Redesigning a small binder against a bacterial 6-carboxy-5,6,7,8-tetrahydropterin synthase

The target was 6-carboxy-5,6,7,8-tetrahydropterin synthase from bacteria, possibly a single domain of it, and the binder was a 65-residue miniprotein. The structures here were computed, and so were the effects on binding; no experiment has yet tested either.

The target sequence: MAHRLASGASAKCATPHGHNEQVSVELEPKAPATLDGAKNMVAEFAAAKRRWHRWIDERVDHALQLGAEDPFLAVVRERFPEWNVMVTPGDPTTELLAVLFMAKCQAFLDAEGLPLRCRRVTLQETPTNAVVFEGDPREALPTGLDGWWWRADESIA

The starting binder: MSARVFEEDGILIVVVTDDNGVEHVIAESDNPNDTAEVIDDGESITVIVAYREKGTQMTLILPKN

The site combined an exposed target strand, Gln22 to Pro29, with neighboring helical residues between Leu35 and Asp57. The binder's last strand lay along that target strand. Backbone hydrogen bonds from binder residues Gly55, Gln57, Thr59 and Ile61 paired it with the target's Val23, Val25 and Leu27. Between those positions, binder Met58 and Leu60 packed on a largely hydrophobic surface that included the target's Phe45. Binder His24 and Lys54 reached helical residues on either side. Each design below was compared with the parent sequence, meaning the best one so far.

The first design carried a single mutation, Gln57Tyr. Gln57 sat in the binder's last strand, where its backbone paired with the target's Val23 and Val25 and its side chain packed on Ser24. The tyrosine design was a poorer predicted binder than its parent. The backbone pairing survived, and Tyr57 touched Gln22 as well as Ser24, so contact was not what it lacked. Perhaps the bulky aromatic ring suited this small, polar spot badly.

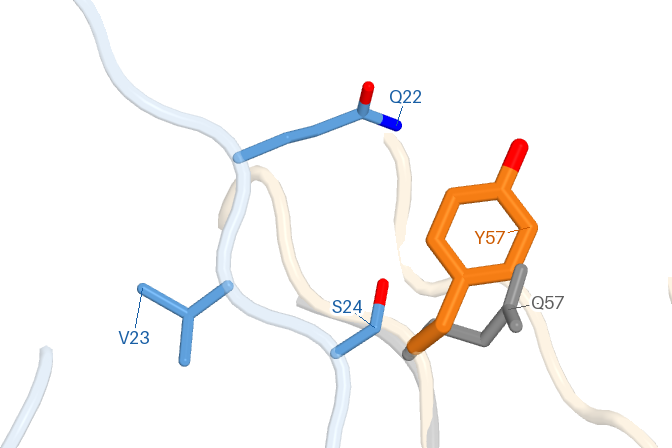
Gln57Tyr in close-up, with the old side chain in gray, the new one in orange and the target's Gln22, Val23 and Ser24 in blue. The close-ups each come from a single predicted structure, whose polar contacts are dashed; only those that persist from model to model count as bonds in the text.

The next design joined two mutations, Gln57Tyr + Leu60Val, on the same parent sequence. Leu60, also in the last strand, packed on the target's Leu27, Phe45 and Leu116. In silico, the pair underperformed by a wide margin. The model could not place this binder reliably, so there were no dependable contacts to interpret. Valine is smaller than leucine and may have given up hydrophobic contact, but the pair alone could not divide the blame.

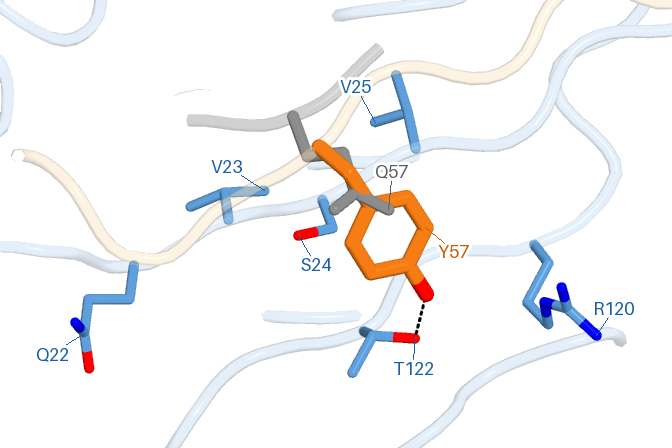
Gln57Tyr in close-up, with the target's Gln22, Val23, Ser24, Val25, Arg120 and Thr122.

Then came His24Gln + Pro63Asn. His24, on the binder's third strand, packed on the target's Ala38, Lys39 and Val42, and its side chain hydrogen-bonded to the backbone of Lys39. Pro63, near the binder's end, packed on Pro29. This design scored below the parent. Gln24 kept only Val42, and Asn63 held no lasting contact. The lost contacts offered a plausible reason, though either mutation could have been responsible.

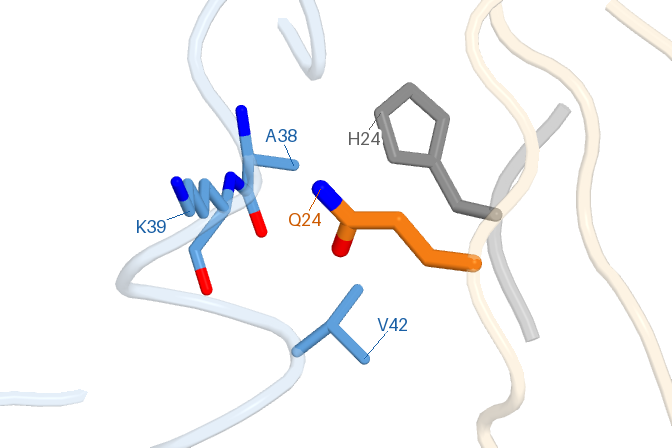
His24Gln in close-up, with the target's Ala38, Lys39 and Val42.

Ile61Tyr came next. Ile61 packed on the target's Glu26 and Arg119 while its backbone paired with Leu27. By the model, the tyrosine version was less likely to bind. Tyr61 kept the backbone pairing and Arg119 but exchanged Glu26 for Glu28. Farther away, binder Ile26 lost its contact with Val42, and Met58 lost His53. The larger side chain may have disturbed the packing around it.

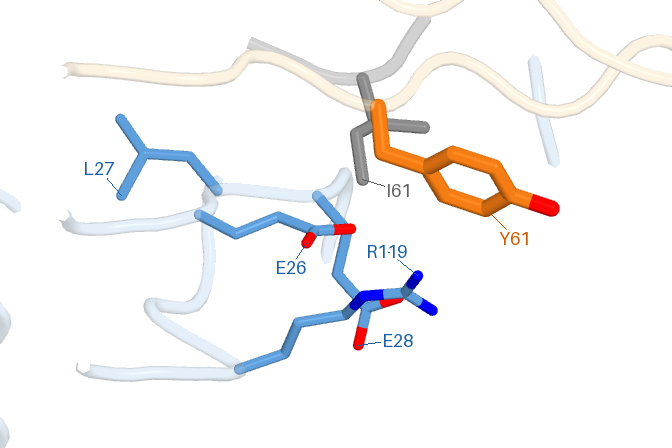
Ile61Tyr in close-up, with the target's Glu26, Leu27, Glu28 and Arg119.

Position 24 returned with His24Trp, still on the starting sequence, where His24 packed on Ala38, Lys39 and Val42 and hydrogen-bonded to the backbone of Lys39. Tryptophan, too, made a poorer predicted binder. Trp24 packed on Leu35 and Lys39, but the hydrogen bond was gone, along with the contacts to Ala38 and Val42. Its extra aromatic surface apparently did not make up for those losses.

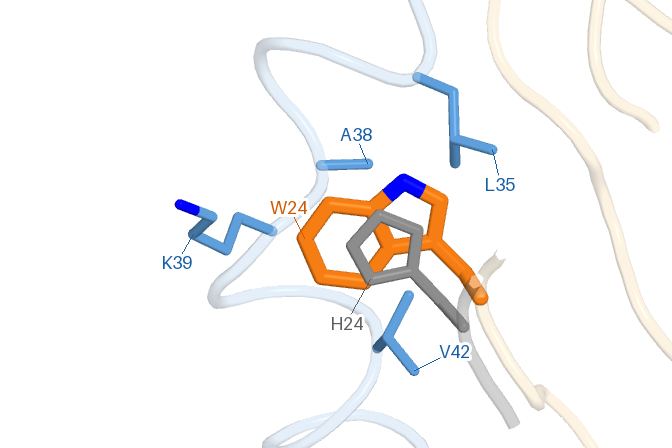
His24Trp in close-up, with the target's Leu35, Ala38, Lys39 and Val42.

Thr56Val changed a residue at the start of the last strand. Thr56 hydrogen-bonded to the target's His53 and packed on Ile56. The valine design scored level with the parent sequence, which therefore stayed in place. Val56 could not make the side-chain hydrogen bond, but it packed on both His53 and Ile56. Hydrophobic contact may have offset the lost polar one.

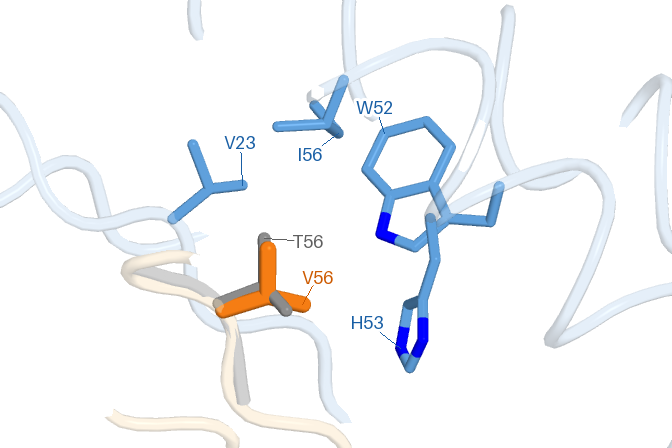
Thr56Val in close-up, with the target's Val23, Trp52, His53 and Ile56.

The following design paired Lys54Arg + Gln57Glu. Lys54, in a loop, packed on the target's His53 and Asp57 and formed a salt bridge with Asp57. Gln57 had its backbone pairing and its contact with Ser24. Together, the two mutations outperformed the parent in silico, and this design became the new parent sequence. Arg54 kept the salt bridge and added a hydrogen bond to His53, while Glu57 kept its pairing and gained a hydrogen bond to Ser24. The added polar contacts may have helped, but nothing showed which mutation mattered more.

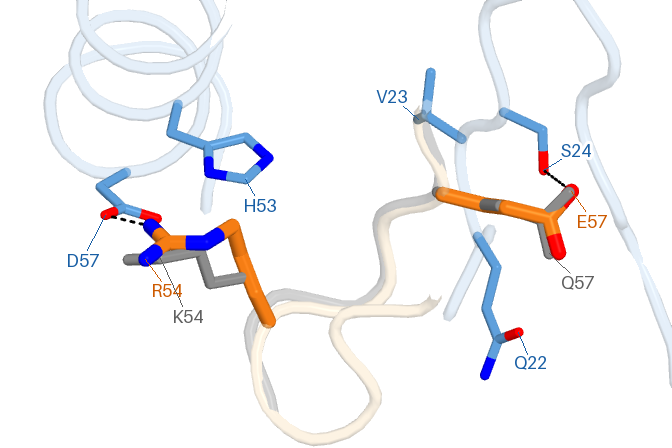
Gln57Glu and Lys54Arg in close-up, with the target's Gln22, Val23, Ser24, His53 and Asp57.

On that new parent, Thr59Val was tried. Thr59 paired through its backbone with the target's Val25 and Leu27, and its side chain packed on Glu26. The outcome was a draw, so the parent stayed. Val59 showed the same contacts as threonine. The two side chains are similar in size, which probably explains why the exchange made so little difference.

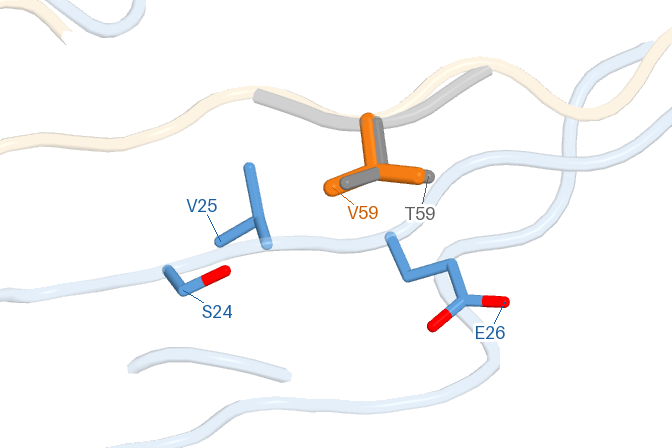
Thr59Val in close-up, with the target's Ser24, Val25 and Glu26.

Leu60Val was now tested alone. In this parent, Leu60 packed on the target's Leu27 and Phe45. The valine design scored below it. Val60 held on to Leu27 but not Phe45, and binder Met58 lost Trp52 and His53. A new hydrogen bond from binder Asn20 to Asp36 did not rescue the prediction. The shorter side chain probably filled the hydrophobic surface less well.

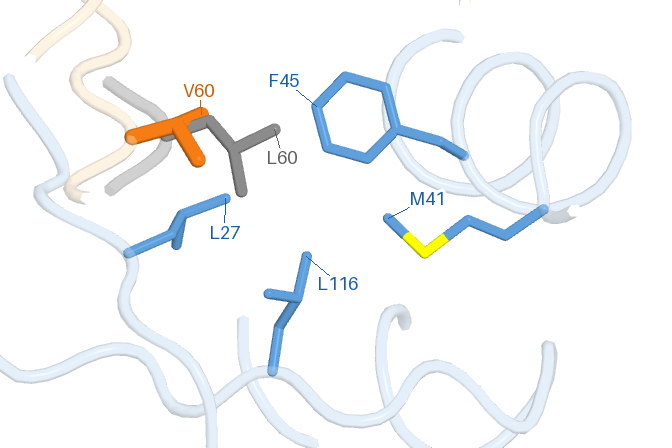
Leu60Val in close-up, with the target's Leu27, Met41, Phe45 and Leu116.

Gly55Val + Leu60Asn followed. Gly55 paired through its backbone with the target's Val23, and Leu60 packed on Leu27 and Phe45. This design was much less likely to bind, by the model. The binder settled in a different pose, with Val55 pairing with Glu21 and Asn60 finding no stable partner. A polar asparagine was a doubtful substitute for leucine on a hydrophobic surface, but the contribution of Gly55Val could not be separated.

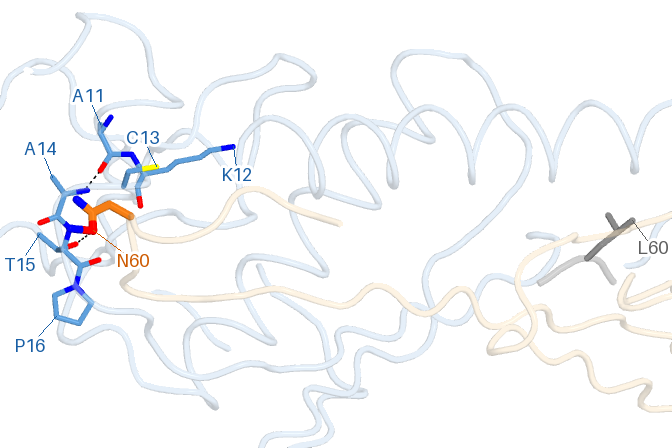
Leu60Asn in close-up, with the old binder laid onto the new pose and the target's Ala11, Lys12, Cys13, Ala14, Thr15 and Pro16.

Another pair was Tyr51His + Met58Val. Tyr51, on the fifth strand, packed on the target's Lys49 and His53. Met58 packed on Val25, Phe45, Lys49, Trp52 and His53. The result was a far poorer predicted binder. The pose shifted, His51 held no lasting contact, and Val58 lost Lys49 and Trp52 while gaining Leu27. Both replacements reduced hydrophobic surface, a likely handicap here, although their shares remained unknown.

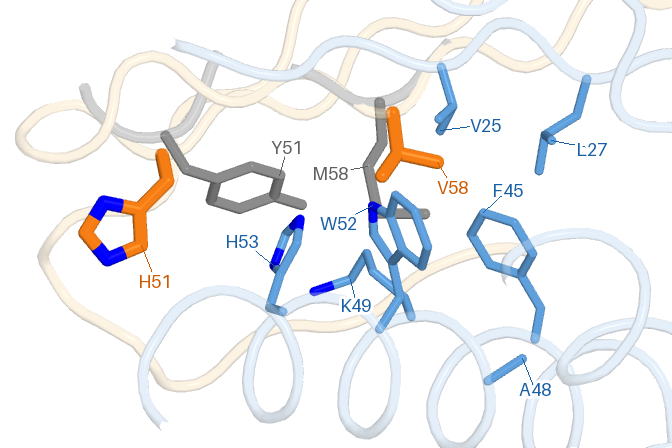
Met58Val and Tyr51His in close-up, with the target's Val25, Leu27, Phe45, Ala48, Lys49, Trp52 and His53.

Lys64Phe altered the next-to-last residue, a lysine with no lasting target contact. The phenylalanine design scored far above its parent and replaced it. Phe64 packed on the target's Leu35 and Ala38, and binder Val16 and His24 also came to rest on Leu35. Some contacts disappeared, including the hydrogen bond from Arg54 to His53. The likeliest reason for the gain was that an aromatic side chain covered hydrophobic surface that lysine had left open.

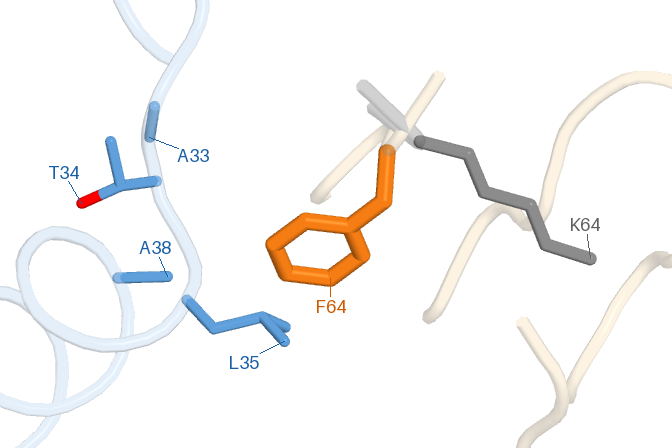
Lys64Phe in close-up, with the target's Ala33, Thr34, Leu35 and Ala38.

With Phe64 in place, Thr59Val + Pro63Glu was examined. Thr59 still had its backbone pairing with Val25 and Leu27 and its contact with Glu26, while Pro63 packed on Pro29. The prediction hardly moved, and the parent was kept. Val59 again reproduced threonine's contacts. Glu63 gave up Pro29 for a marginal touch on Ala33, so the proline contact may have counted for little in this setting.

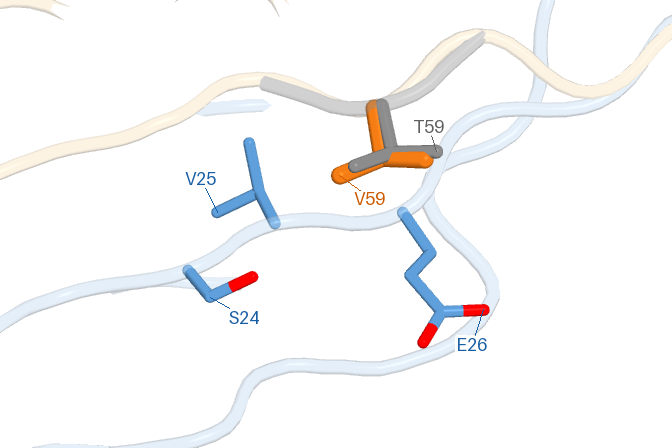
Thr59Val in close-up, with the target's Ser24, Val25 and Glu26.

Arg54His + Met58Gln came after that. Arg54 now made only slight contact with the target's His53, Ile56 and Asp57, whereas Met58 packed on Val25, Phe45, Lys49 and Trp52. The double mutant scored far below the parent. His54 gained a hydrogen bond to Asp57, and binder Tyr51 gained one to Lys49, yet Gln58 lost Phe45 and Trp52. Putting a polar side chain among hydrophobic neighbors may have cost more than the new hydrogen bonds returned.

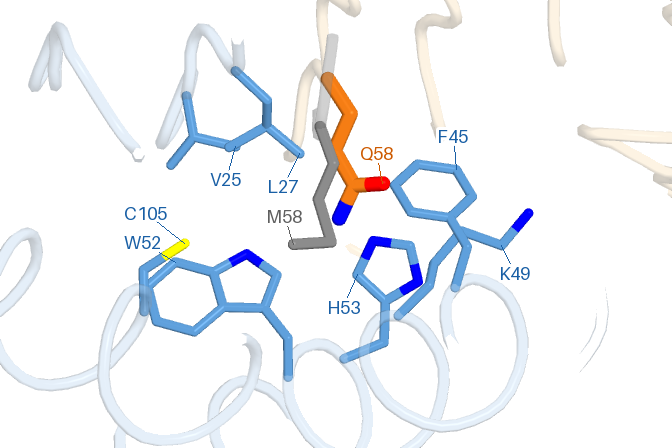
Met58Gln in close-up, with the target's Val25, Leu27, Phe45, Lys49, Trp52, His53 and Cys105.

Met58Arg then changed that position by itself, starting from the same four methionine contacts. In silico, it underperformed severely. The binder was modeled in a different pose, where Arg58 formed salt bridges with the target's Glu95 and Glu125, hydrogen-bonded to Asn129 and packed on Val131. A charged side chain was probably ill suited to methionine's hydrophobic surroundings.

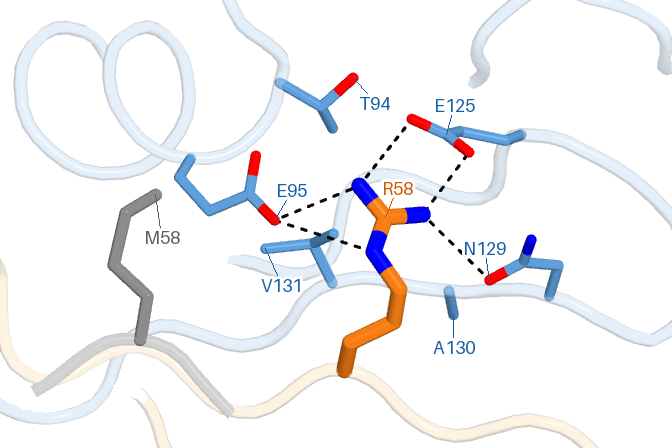
Met58Arg in close-up, with the old binder laid onto the new pose and the target's Thr94, Glu95, Glu125, Asn129, Ala130 and Val131.

The last design combined Asp18Met + Leu60Trp. Asp18, on the second strand, only grazed the target's Leu35, and Leu60 packed on Leu27 and Leu116. This was a much poorer predicted binder. The pose shifted: Met18 packed on Leu35 and Asp36, and Trp60 on Leu27 and Phe45, but Val16 and His24 both lost Leu35. Tryptophan may simply have been too large, though the contacts did not settle the matter or isolate either mutation.

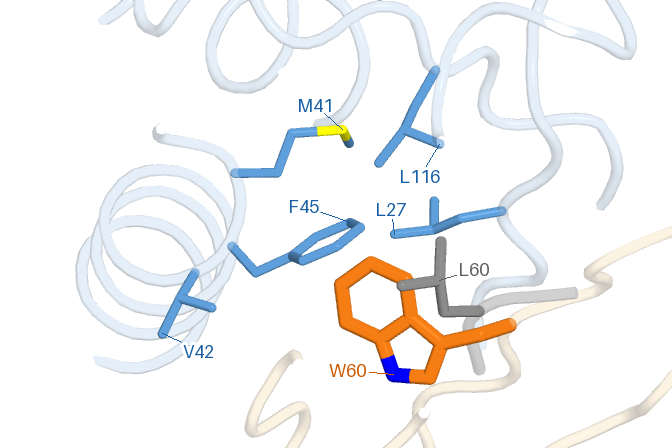
Leu60Trp in close-up, with the target's Leu27, Met41, Val42, Phe45 and Leu116.

The best design overall was therefore the one carrying Lys54Arg, Gln57Glu and Lys64Phe, predicted to be a far better binder than the starting sequence.

The final binder: MSARVFEEDGILIVVVTDDNGVEHVIAESDNPNDTAEVIDDGESITVIVAYRERGTEMTLILPFN

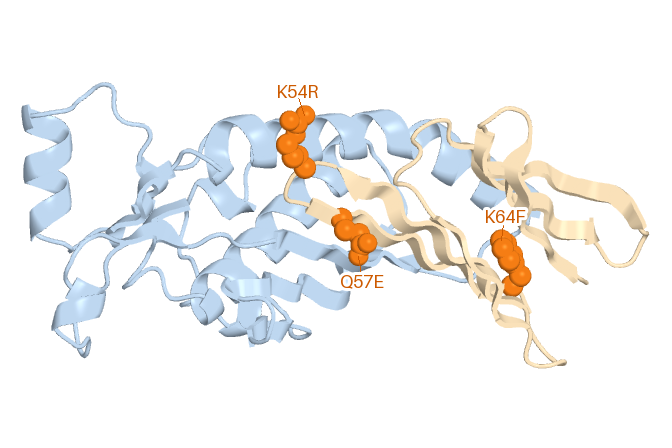
The whole final complex, with the target in pale blue, the binder in pale orange and the side chains that differ from the start as orange spheres.

What did this target want from a binder? The predictions favored a strand laid along the target's Val23, Val25 and Leu27, held by backbone pairing from positions 55, 57, 59 and 61. Between them, position 58 favored methionine: arginine alone was far worse, and valine and glutamine each failed in a pair. Position 60 favored leucine, since valine alone was worse and designs with asparagine or tryptophan fell much further, each with a partner mutation. Position 64 rewarded a large hydrophobic side chain facing Leu35 and Ala38.

Elsewhere the advice was softer. Glutamate at 57 did well alongside arginine at 54, whereas tyrosine at 57 did not. Isoleucine was preferred to tyrosine at 61. Histidine at 24 was preferred to tryptophan, and probably to glutamine, though its early hydrogen bond was absent from the final design and so was not essential. Threonine and valine were interchangeable at 59, and at 56 when tested in the starting sequence. Above all, the predictions advised against putting polar or charged groups in place of Met58, and against trimming Leu60.